# Engineering an antibody Fv against GNAT10

The target is chloroplastic GCN5-related N-acetyltransferase 10 (GNAT10) from Arabidopsis thaliana.

Target sequence: CASTESLTSLTQNNAAEIELKYLVSQHGWDVRRLNRDDEDEIRRVSLVQAEAFHIPLALFDDFFFMFFQAEVLSALLYKLKNSPPDRYACLVAEQTSETETLSSSSVVGVVDVTAQTESSVLRYFPGVEEYLYVSGLAVSKSQRRKKMASTLLKACDVLCYLWGFKLLALRAYEDDAAARNLYSNAGYSVVETDPLWTSTWIGRKRRVLMSKRFS

Starting Fv, with the heavy chain (HC) and light chain (LC) each numbered sequentially: VH: EVQLVESGGGLVQPGGSLRLSCAASGFTFSDYYIHWVRQAPGKGLEWVAYISSSGSYTYYADSVKGRFTISADTSKNTAYLQMNSLRAEDTAVYYCAREWELPDAFDIWGQGTLVTVSS VL: DIQMTQSPSSLSASVGDRVTITCRASQSIYSYLAWYQQKPGKAPKLLIYAASSLQSGVPSRFSGSRSGTDFTLTISSLQPEDFATYYCQQSYSTPYTFGQGTKVEIK

A model of the two together, with the target as the first chain:
């Protein structure tokens, strides 16, 4: 009952900013914006992101992980400080609980959403002046987090609607079939791979641009 | 072979109770959500409830909330629907179905079990 | 709750015909839509997921498409085994909801 009041009561009019506690509450996951006033939550989010994207080293891995996490945290703080609230959001997923505390320790998944105007994307979409870019999708190493990624992506759809954007975009590595299947099943379509003039001959993995358009 | 088999349907008087079972085989039960969907005679499909793969999260349609309880026993690969305070409008074939996180669709359904609520 | 409005409620067609069934959502559900086929006395069978993706084992004559909140199931060349009732279903938000069904009958 409490979850229905936050979404249903806010969807009816022209408020420039709709304050929603939870963007999506489904399948045992609650997705909301990161609380920028909660230092513990910000650190937890940076840990989730760092664990997802860290490339382990053979020696001194714990030491280098600390520096990597610090870089991730620094980037997150920069975005929170320097981005308008209707052009950037860090979305966090946590388990739904009747009795849980408000502790940031419950955050187990994250995704970033940023308004962008890069010509490398817009050239494929005549008449579109800006889009939302989805990046940094990361889930904790929980065995039970299968629906978490799709719920985070559903929350990106809701935010796209609330901010008035018509286009979501992201990039996935061409050879990452699991990620491409995840995004494809969430309604994203491949737009283009642009390998030649982007200098892929240095051995970098190619990425594909994927997009999801709304009417 | 992946399958779901429902059992426990039958004739019951209004106000009565029944417990339906949904036995799963051929897949890892804990990797999927289990749903109950019902179909009244000659009518369309109506979603009833789900239970998460861990058994920790349940959600119910308003028409059955407070009267029906969904549960699971992962050691038996079986989900259950306890139906209390049954009404004539609960008369339907009850299907269990599994949901994969992606593509968010019911890819395997049981054959259904008939529940008739009649005085 | 998200209402799914399906049309037509029934249609008659001959083997070989192209058949189109539409489903409209009462709000945006993005691509979170599935199509099911149900024959009398049988459980529904998944045909299409994510609005346009064909389920494994489903013949290629079935296809799905989306335009905004309007979704379409197309059977390019109707076969005798395709006479059934078809349902759309949104999976964007609980409670999940189905269209009222479209019965496809032999002419």
């Amino acid at each position: 009952c409490a979850s229905t009041e936050s979404l249903t009561s806010l969807t009816q009019n022209n408020a420039a900013e709709i304050e929603l506690k939870y963007l999506v509450s489904q399948h045992g996951w609650d997705v909301r914006r990161l609380n920028r006033d909660d230092e513990d939550e910000i650190r937890r989010v940076s840990l989730v992101q760092a664990e997802a994207f860290h490339i382990p080293l053979a020696l001194f891995d714990d030491f280098f992980f600390m520096f990597f996490q610090a870089e991730v945290l620094s980037a997150l703080l920069y975005k929170l400080k320097n981005s308008p609230p209707d052009r950037y959001a860090c979305l966090v997923a946590e388990q739904t609980s009747e009795t849980e505390t408000l502790s940031s320790s419950s955050v187990v998944g994250v995704v970033d959403v940023t308004a962008q105007t890069e010509s490398s994307v817009l050239r494929y979409f005549p008449g579109v002046e800006e889009y939302l870019y989805v990046s940094g999708l990361a889930v904790s190493k929980s065995q039970r987090r299968k629906k978490m990624a799709s719920t985070l992506l559903k929350a990106c759809d809701v935010l796209c609607y609330l901010w008035g954007f018509k286009l979501l975009a992201l990039r996935a590595y061409e050879d990452d079939a699991a990620a491409r299947n995840l995004y494809s099943n969430a309604g994203y379509s491949v737009v283009e791979t642009d390998p030649l003039w982007t200098s892929t001959w240095i051995g970098r993995k190619r990425r594909v641009l994927m997009s999801k358009r709304f009417s | 072979e992946v399958q779901l088999v429902e059992s426990g349907g039958g004739l019951v008087q209004p106000g009565g109770s029944l417990r339906l079972s949904c036995a799963a085989s051929g897949f890892t039960f804990s990797d999927y959500y289990i749903h109950w969907v019902r179909q009244a005679p000659g009518k369309g499909l109506e979603w009833v409830a789900y239970i998460s793969s861990s058994g920790s999260y349940t959600y119910y349609a308003d028409s059955v909330k407070g009267r029906f309880t969904i549960s699971a026993d992962t050691s038996k690969n079986t989900a259950y629907l306890q139906m209390n305070s049954l009404r004539a409008e609960d008369t339907a074939v009850y299907y269990c179905a599994r949901e994969w996180e992606l593509p968010d669709a019911f890819d395997i359904w049981g054959q259904g079990t008939l529940v008739t609520v009649s005085s | 709750d998200i209402q799914m409005t399906q049309s037509p409620s029934s249609l008659s067609a001959s083997v070989g015909d192209r058949v189109t069934i539409t489903c409209r959502a009462s709000q945006s559900i993005y691509s979170y839509l599935a199509w099911y086929q149900q024959k009398p006395g049988k459980a529904p069978k998944l045909l299409i997921y994510a609005a346009s993706s064909l389920q494994s084992g489903v013949p290629s004559r079935f296809s799905g498409s989306r335009s905004g909140t309007d979704f379409t199931l197309t059977i390019s060349s109707l076969q005798p085994e395709d006479f059934a009732t078809y349902y759309c279903q949104q999976s964007y938000s609980t409670p999940y909801t189905f269209g009222q069904g479209t019965k496809v009958e032999i002419k």

All structures here are models, and the effects on binding are predicted from them rather than measured.

## HC S52Y + LC Y30S

The predicted outcome of HC S52Y + LC Y30S is no difference in engagement of the target. The variant adds an aromatic ring to CDR-H2 and removes one from CDR-L1. Neither it nor the starting Fv can be placed reliably on the target, so there are no contacts to compare. The starting Fv remains the parent, the design on which the next variant is built.

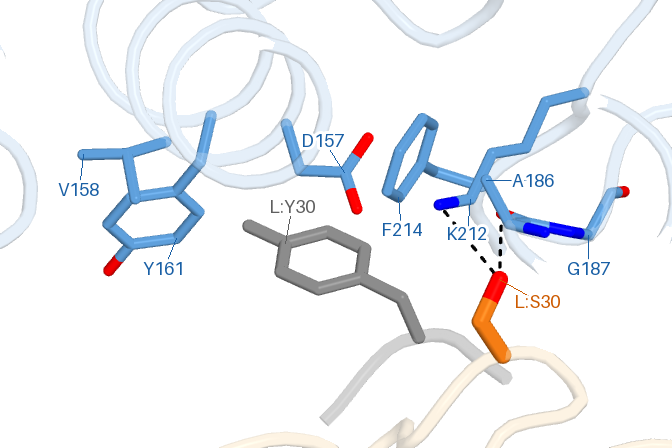
LC Y30S near target Asp157, Tyr161 and Lys212, with the old side chain gray, the new one orange and target residues blue. The close-ups each come from a single predicted structure, whose polar contacts are dashed; the text follows the consensus of the predictions, so the two can differ.

## LC Y30S + A50Y

When LC Y30S + A50Y is introduced into the parent, predicted binding stays just as poor. Putting the added tyrosine in CDR-L2 also fails to define a binding mode, and the parent is kept.

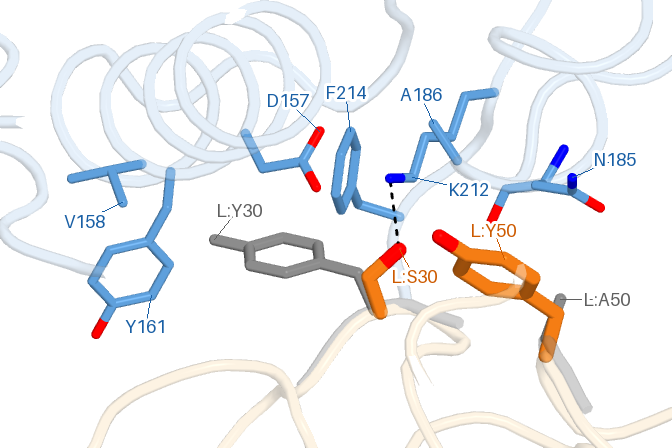
LC Y30S + A50Y with target Asp157, Tyr161, Asn185 and Lys212.

## LC Y30D

Should LC Y30D be adopted, the target is expected to be held as weakly as before. A short, negatively charged side chain replaces the CDR-L1 ring, but the placement remains uncertain and the change is dropped.

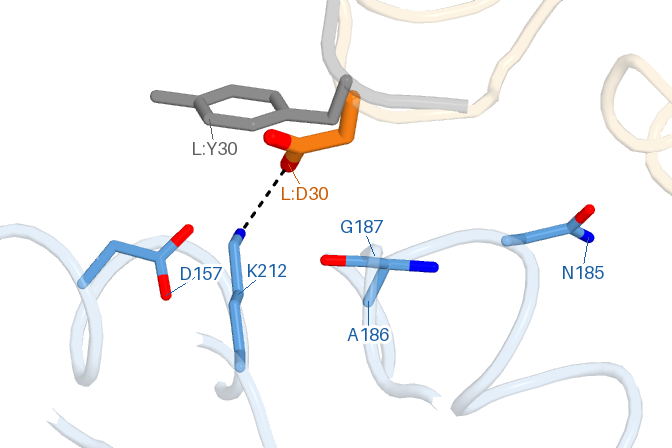
LC Y30D with target Asp157, Asn185 and Lys212, the parent superimposed on the variant's pose.

## HC W100Y + LC Y30S

HC W100Y + LC Y30S does not move predicted binding. It shrinks an aromatic residue in CDR-H3 and removes one from CDR-L1, yet no dependable interface emerges. The parent stands.

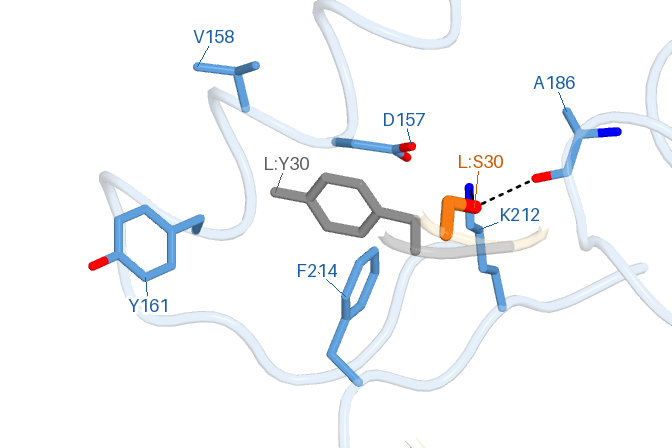
LC Y30S with target Asp157, Val158, Tyr161 and Lys212.

## HC L102M + LC Y30S

With HC L102M + LC Y30S, the modelled complex seems just as loosely bound. Methionine keeps this CDR-H3 position hydrophobic while making it more flexible, and the orientation on the target is still unresolved. The variant nevertheless becomes the parent, so both changes are carried forward without a clear gain.

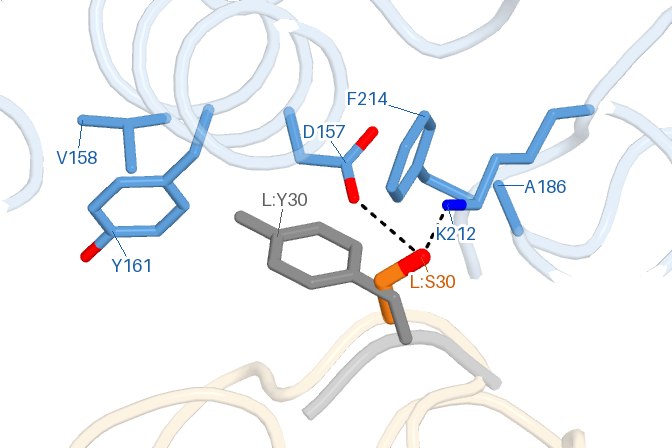
LC Y30S beside target Asp157, Tyr161, Lys212 and Phe214.

## HC M102L + LC S91Y + LC S93D

The computed outcome of HC M102L + LC S91Y + LC S93D is equally poor engagement. Leucine returns to CDR-H3, while CDR-L3 gains a ring and a negative charge. No trustworthy contacts result, and the variant is set aside.

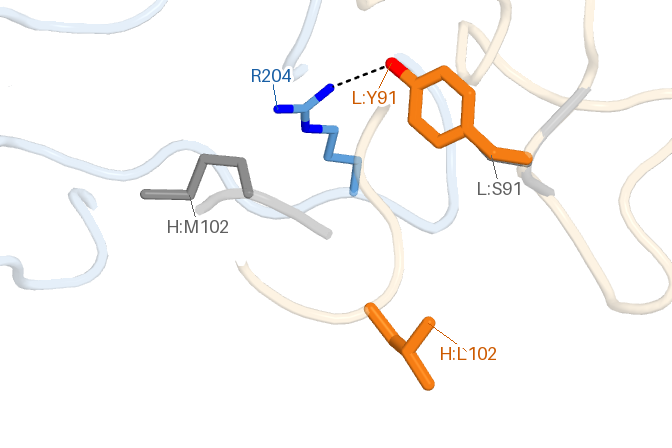
HC M102L + LC S91Y with target Arg204, the parent superimposed on the variant's pose.

## HC M102L + LC S91Y

When HC M102L + LC S91Y is introduced into the parent, predicted binding is essentially unchanged. The Fv is no easier to place without LC Asp93, which suggests that this charge is not the sole obstacle in the previous variant. Neither change is kept.

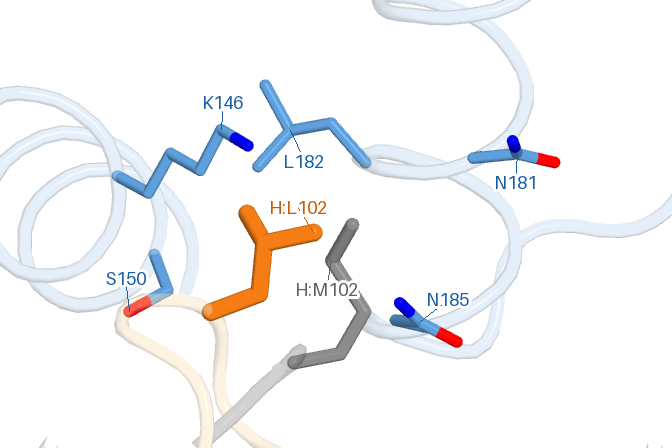
HC M102L with target Lys146, Ser150, Leu182 and Asn185.

## HC M102L + LC S91H

Should HC M102L + LC S91H be adopted, the predicted hold on the target will be equally weak. Histidine offers a smaller, more polar ring than tyrosine, but it too leaves the binding mode undefined. The parent is retained.

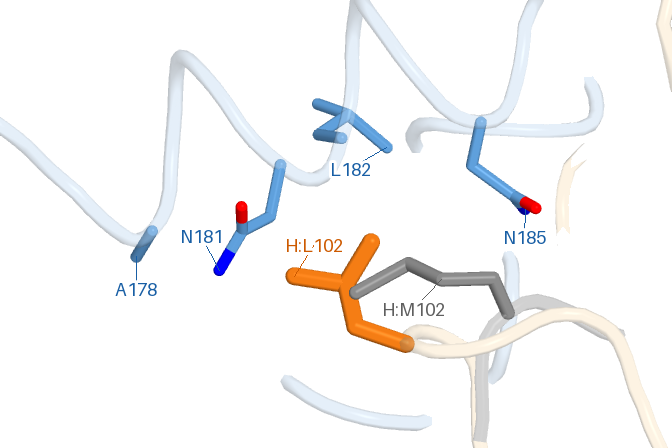
HC M102L with target Ala178, Asn181, Leu182 and Asn185.

## HC Y33W + M102L

HC Y33W + M102L is worth a look, because it greatly improves predicted binding. Unlike its parent, this variant settles into a well-defined position. HC Trp33 in CDR-H1 lies against target His27, Lys146 and Lys147 and hydrogen-bonds to the backbone of target Arg145. The restored HC Leu102 makes a hydrophobic contact with target Leu182.

An indole suits such a site: its broad face can cover a histidine ring and the aliphatic stems of lysines, while its NH can donate to a backbone carbonyl. Because HC Leu102 also occurs in several poorly placed designs, tryptophan is the likelier source of the gain, although this variant does not separate the two changes. It becomes the parent, differing from the start by HC Y33W + LC Y30S.

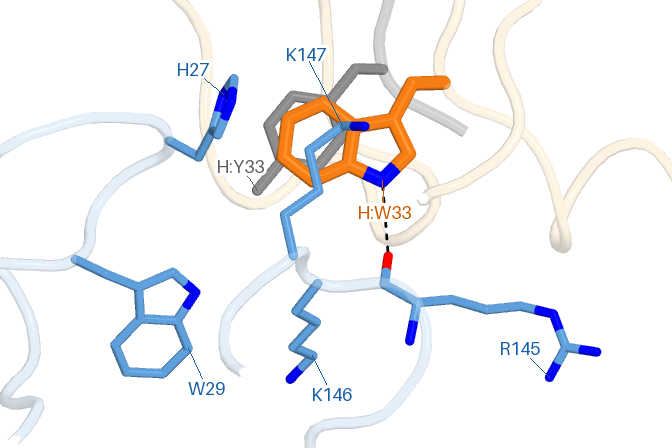
HC Y33W with target His27, Arg145, Lys146 and Lys147.

## LC S53Y

With LC S53Y, the modelled complex seems about as tightly bound as before. LC Ser53 in CDR-L2 has no persistent contact, whereas the longer tyrosine reaches target Ser184, resting against it and forming a hydrogen bond. Such a bond may do little more than replace one to water, which would explain the lack of benefit. Serine stays.

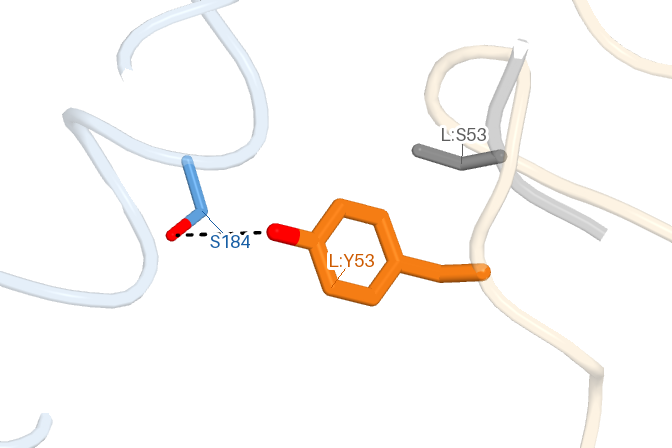
LC S53Y with target Ser184.

## HC W33Y + LC Y96W

The predicted outcome of HC W33Y + LC Y96W is a loss in binding. HC Tyr33 still touches target His27 and Lys147, but it gives up target Lys146 and bonds to the target backbone at His27 instead of Arg145. In CDR-L3, LC Trp96 keeps the tyrosine's contact with target His27 and adds target Gln26.

The Fv also shifts. HC Asp31 loses its salt bridge to target Arg145, HC Tyr50 loses its hydrogen bond to target His27, and HC Tyr57 moves from that histidine to target Thr96. HC Glu99 gains packing and a hydrogen bond with the histidine, apparently too little to compensate. The loss cannot be assigned to either change alone, and both are discarded.

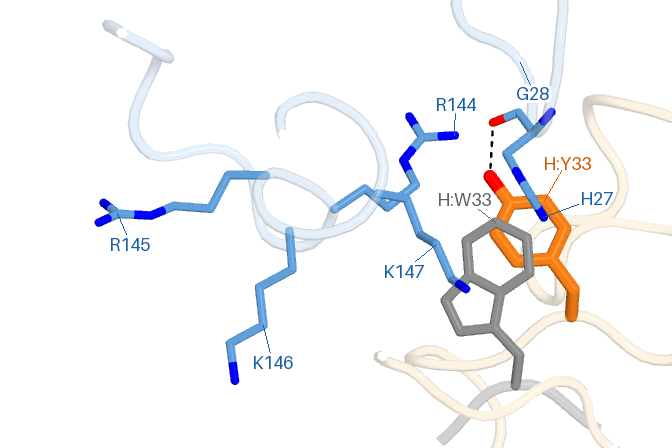
HC W33Y with target His27, Gly28 and Arg144 through Lys147.

## HC S30D + W33Y

When HC S30D + W33Y is introduced into the parent, predicted binding is sharply weakened, and the Fv no longer has a reliable placement. In the parent, HC Ser30 makes no lasting contact, whereas HC Trp33 bridges target His27 and the target loop from Arg145 to Lys147. Losing the indole is thus the more plausible cause, though the new charge may contribute. The parent is kept.

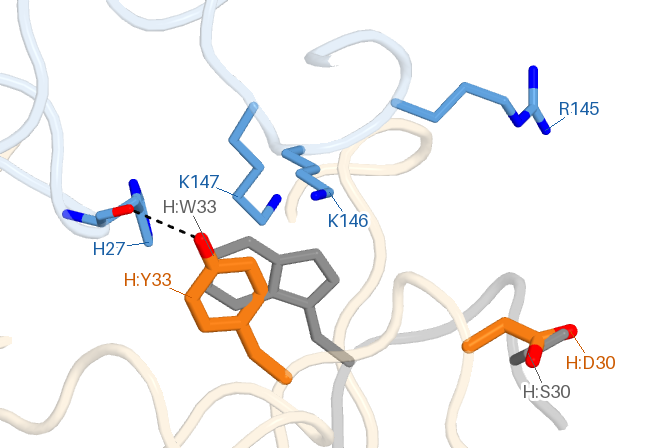
HC S30D + W33Y with target His27, Arg145, Lys146 and Lys147.

## HC W33Y + Y59S

Should HC W33Y + Y59S be adopted, the target is expected to be held far more weakly. The defined binding mode again disappears. HC Tyr59 does not consistently touch the target in the parent, so suspicion falls on the missing tryptophan, although the tyrosine could help support CDR-H2. Neither change is carried forward.

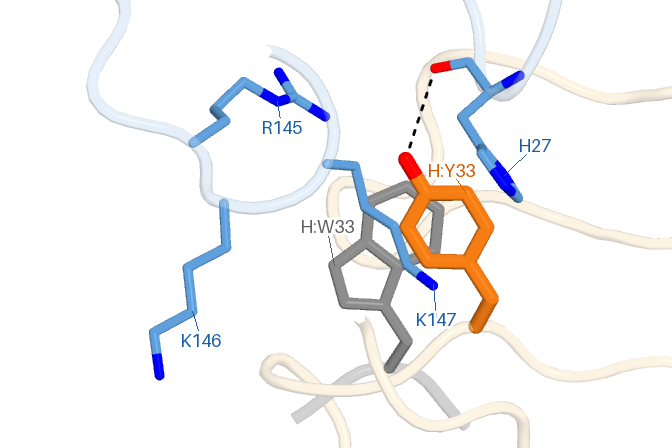
HC W33Y beside target His27 and Arg145 through Lys147.

## HC W33Y + L102F

HC W33Y + L102F severely impairs predicted binding and leaves the placement uncertain. Here both changes alter contact residues: the indole is removed, and a bulkier ring replaces the leucine that meets target Leu182. The parent stands. Every variant carrying HC W33Y fares worse than this parent, which points to the tryptophan's importance even though none tests it alone.

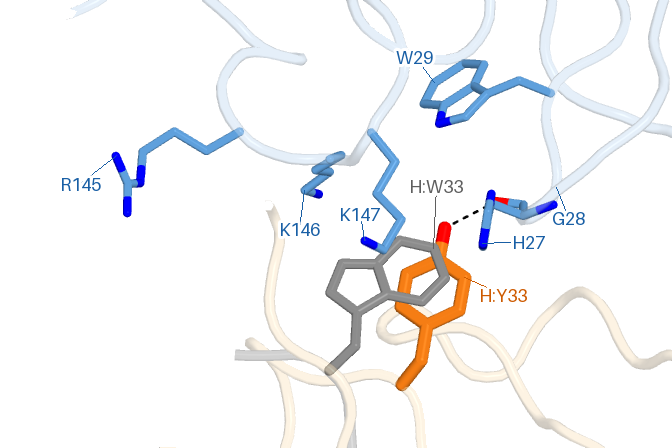
HC W33Y with target His27, Trp29, Arg145 and Lys147.

## LC Y92W

With LC Y92W, the modelled complex seems much more tightly bound. LC Tyr92 in CDR-L3 engages the target only through its own backbone, which hydrogen-bonds to target Gln26 and Lys154. Tryptophan preserves those bonds and adds packing against Lys154, Asp157 and Val158 on one face of a target helix.

CDR-L1 gains contacts too. LC Ser28 meets target Tyr161, the backbone of LC Ser30 hydrogen-bonds to that tyrosine, and LC Ser31 bonds to the backbone of target Ala186. The gain belongs to this single change, probably because the larger ring covers the valine and the lysine stem while helping to seat the neighbouring loop. The change is kept.

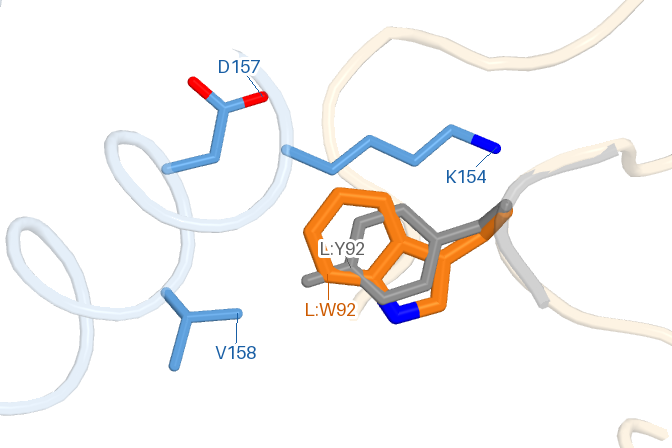
LC Y92W with target Lys154, Asp157 and Val158.

## HC Y33W + LC Y30S + LC Y92W

The best design overall combines HC Y33W + LC Y30S + LC Y92W. It has a confidently modelled interface and is predicted to bind far better than the starting Fv.

Final sequence: VH: EVQLVESGGGLVQPGGSLRLSCAASGFTFSDYWIHWVRQAPGKGLEWVAYISSSGSYTYYADSVKGRFTISADTSKNTAYLQMNSLRAEDTAVYYCAREWELPDAFDIWGQGTLVTVSS VL: DIQMTQSPSSLSASVGDRVTITCRASQSISSYLAWYQQKPGKAPKLLIYAASSLQSGVPSRFSGSRSGTDFTLTISSLQPEDFATYYCQQSWSTPYTFGQGTKVEIK

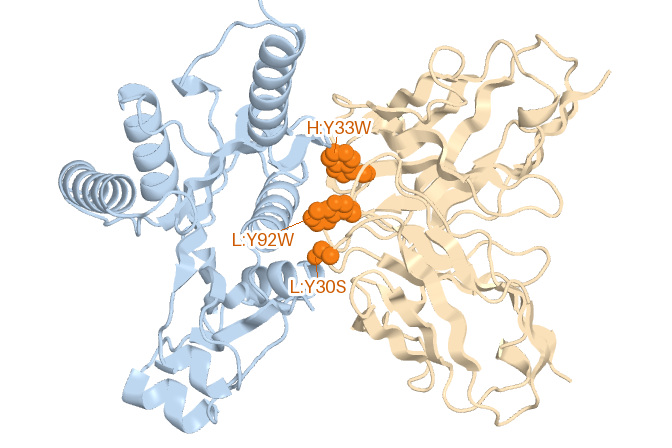
The whole final complex, with the target pale blue, the Fv pale orange and the side chains changed by HC Y33W + LC Y30S + LC Y92W as orange spheres.

## What GNAT10 asks of a binder

The predictions favor two tryptophan anchors. HC Trp33 spans target His27 and the basic target loop from Arg145 to Lys147, while LC Trp92 lies along the target helix from Lys154 to Val158. HC Tyr50, HC Tyr57 and LC Tyr96 complete an aromatic surround for the histidine.

The modelled interface also pairs acidic CDR-H3 residues with target lysines, although no variant tests these pairs. HC Glu99 forms a salt bridge with target Lys147, and HC Asp104 with target Lys147 and Lys154. HC Trp100 covers target Arg145, and the aliphatic HC Leu102 meets target Ser150 and Leu182. The small, polar LC Ser30 hydrogen-bonds to target Asp157 and Lys212, but its own benefit is never isolated.

Above all, the predictions argue against returning HC Trp33 to tyrosine, which none of the accompanying changes makes up for. They give no reason to add a ring merely to reach target Ser184. What they favor is a broad aromatic side chain placed where it can cover several target residues at once.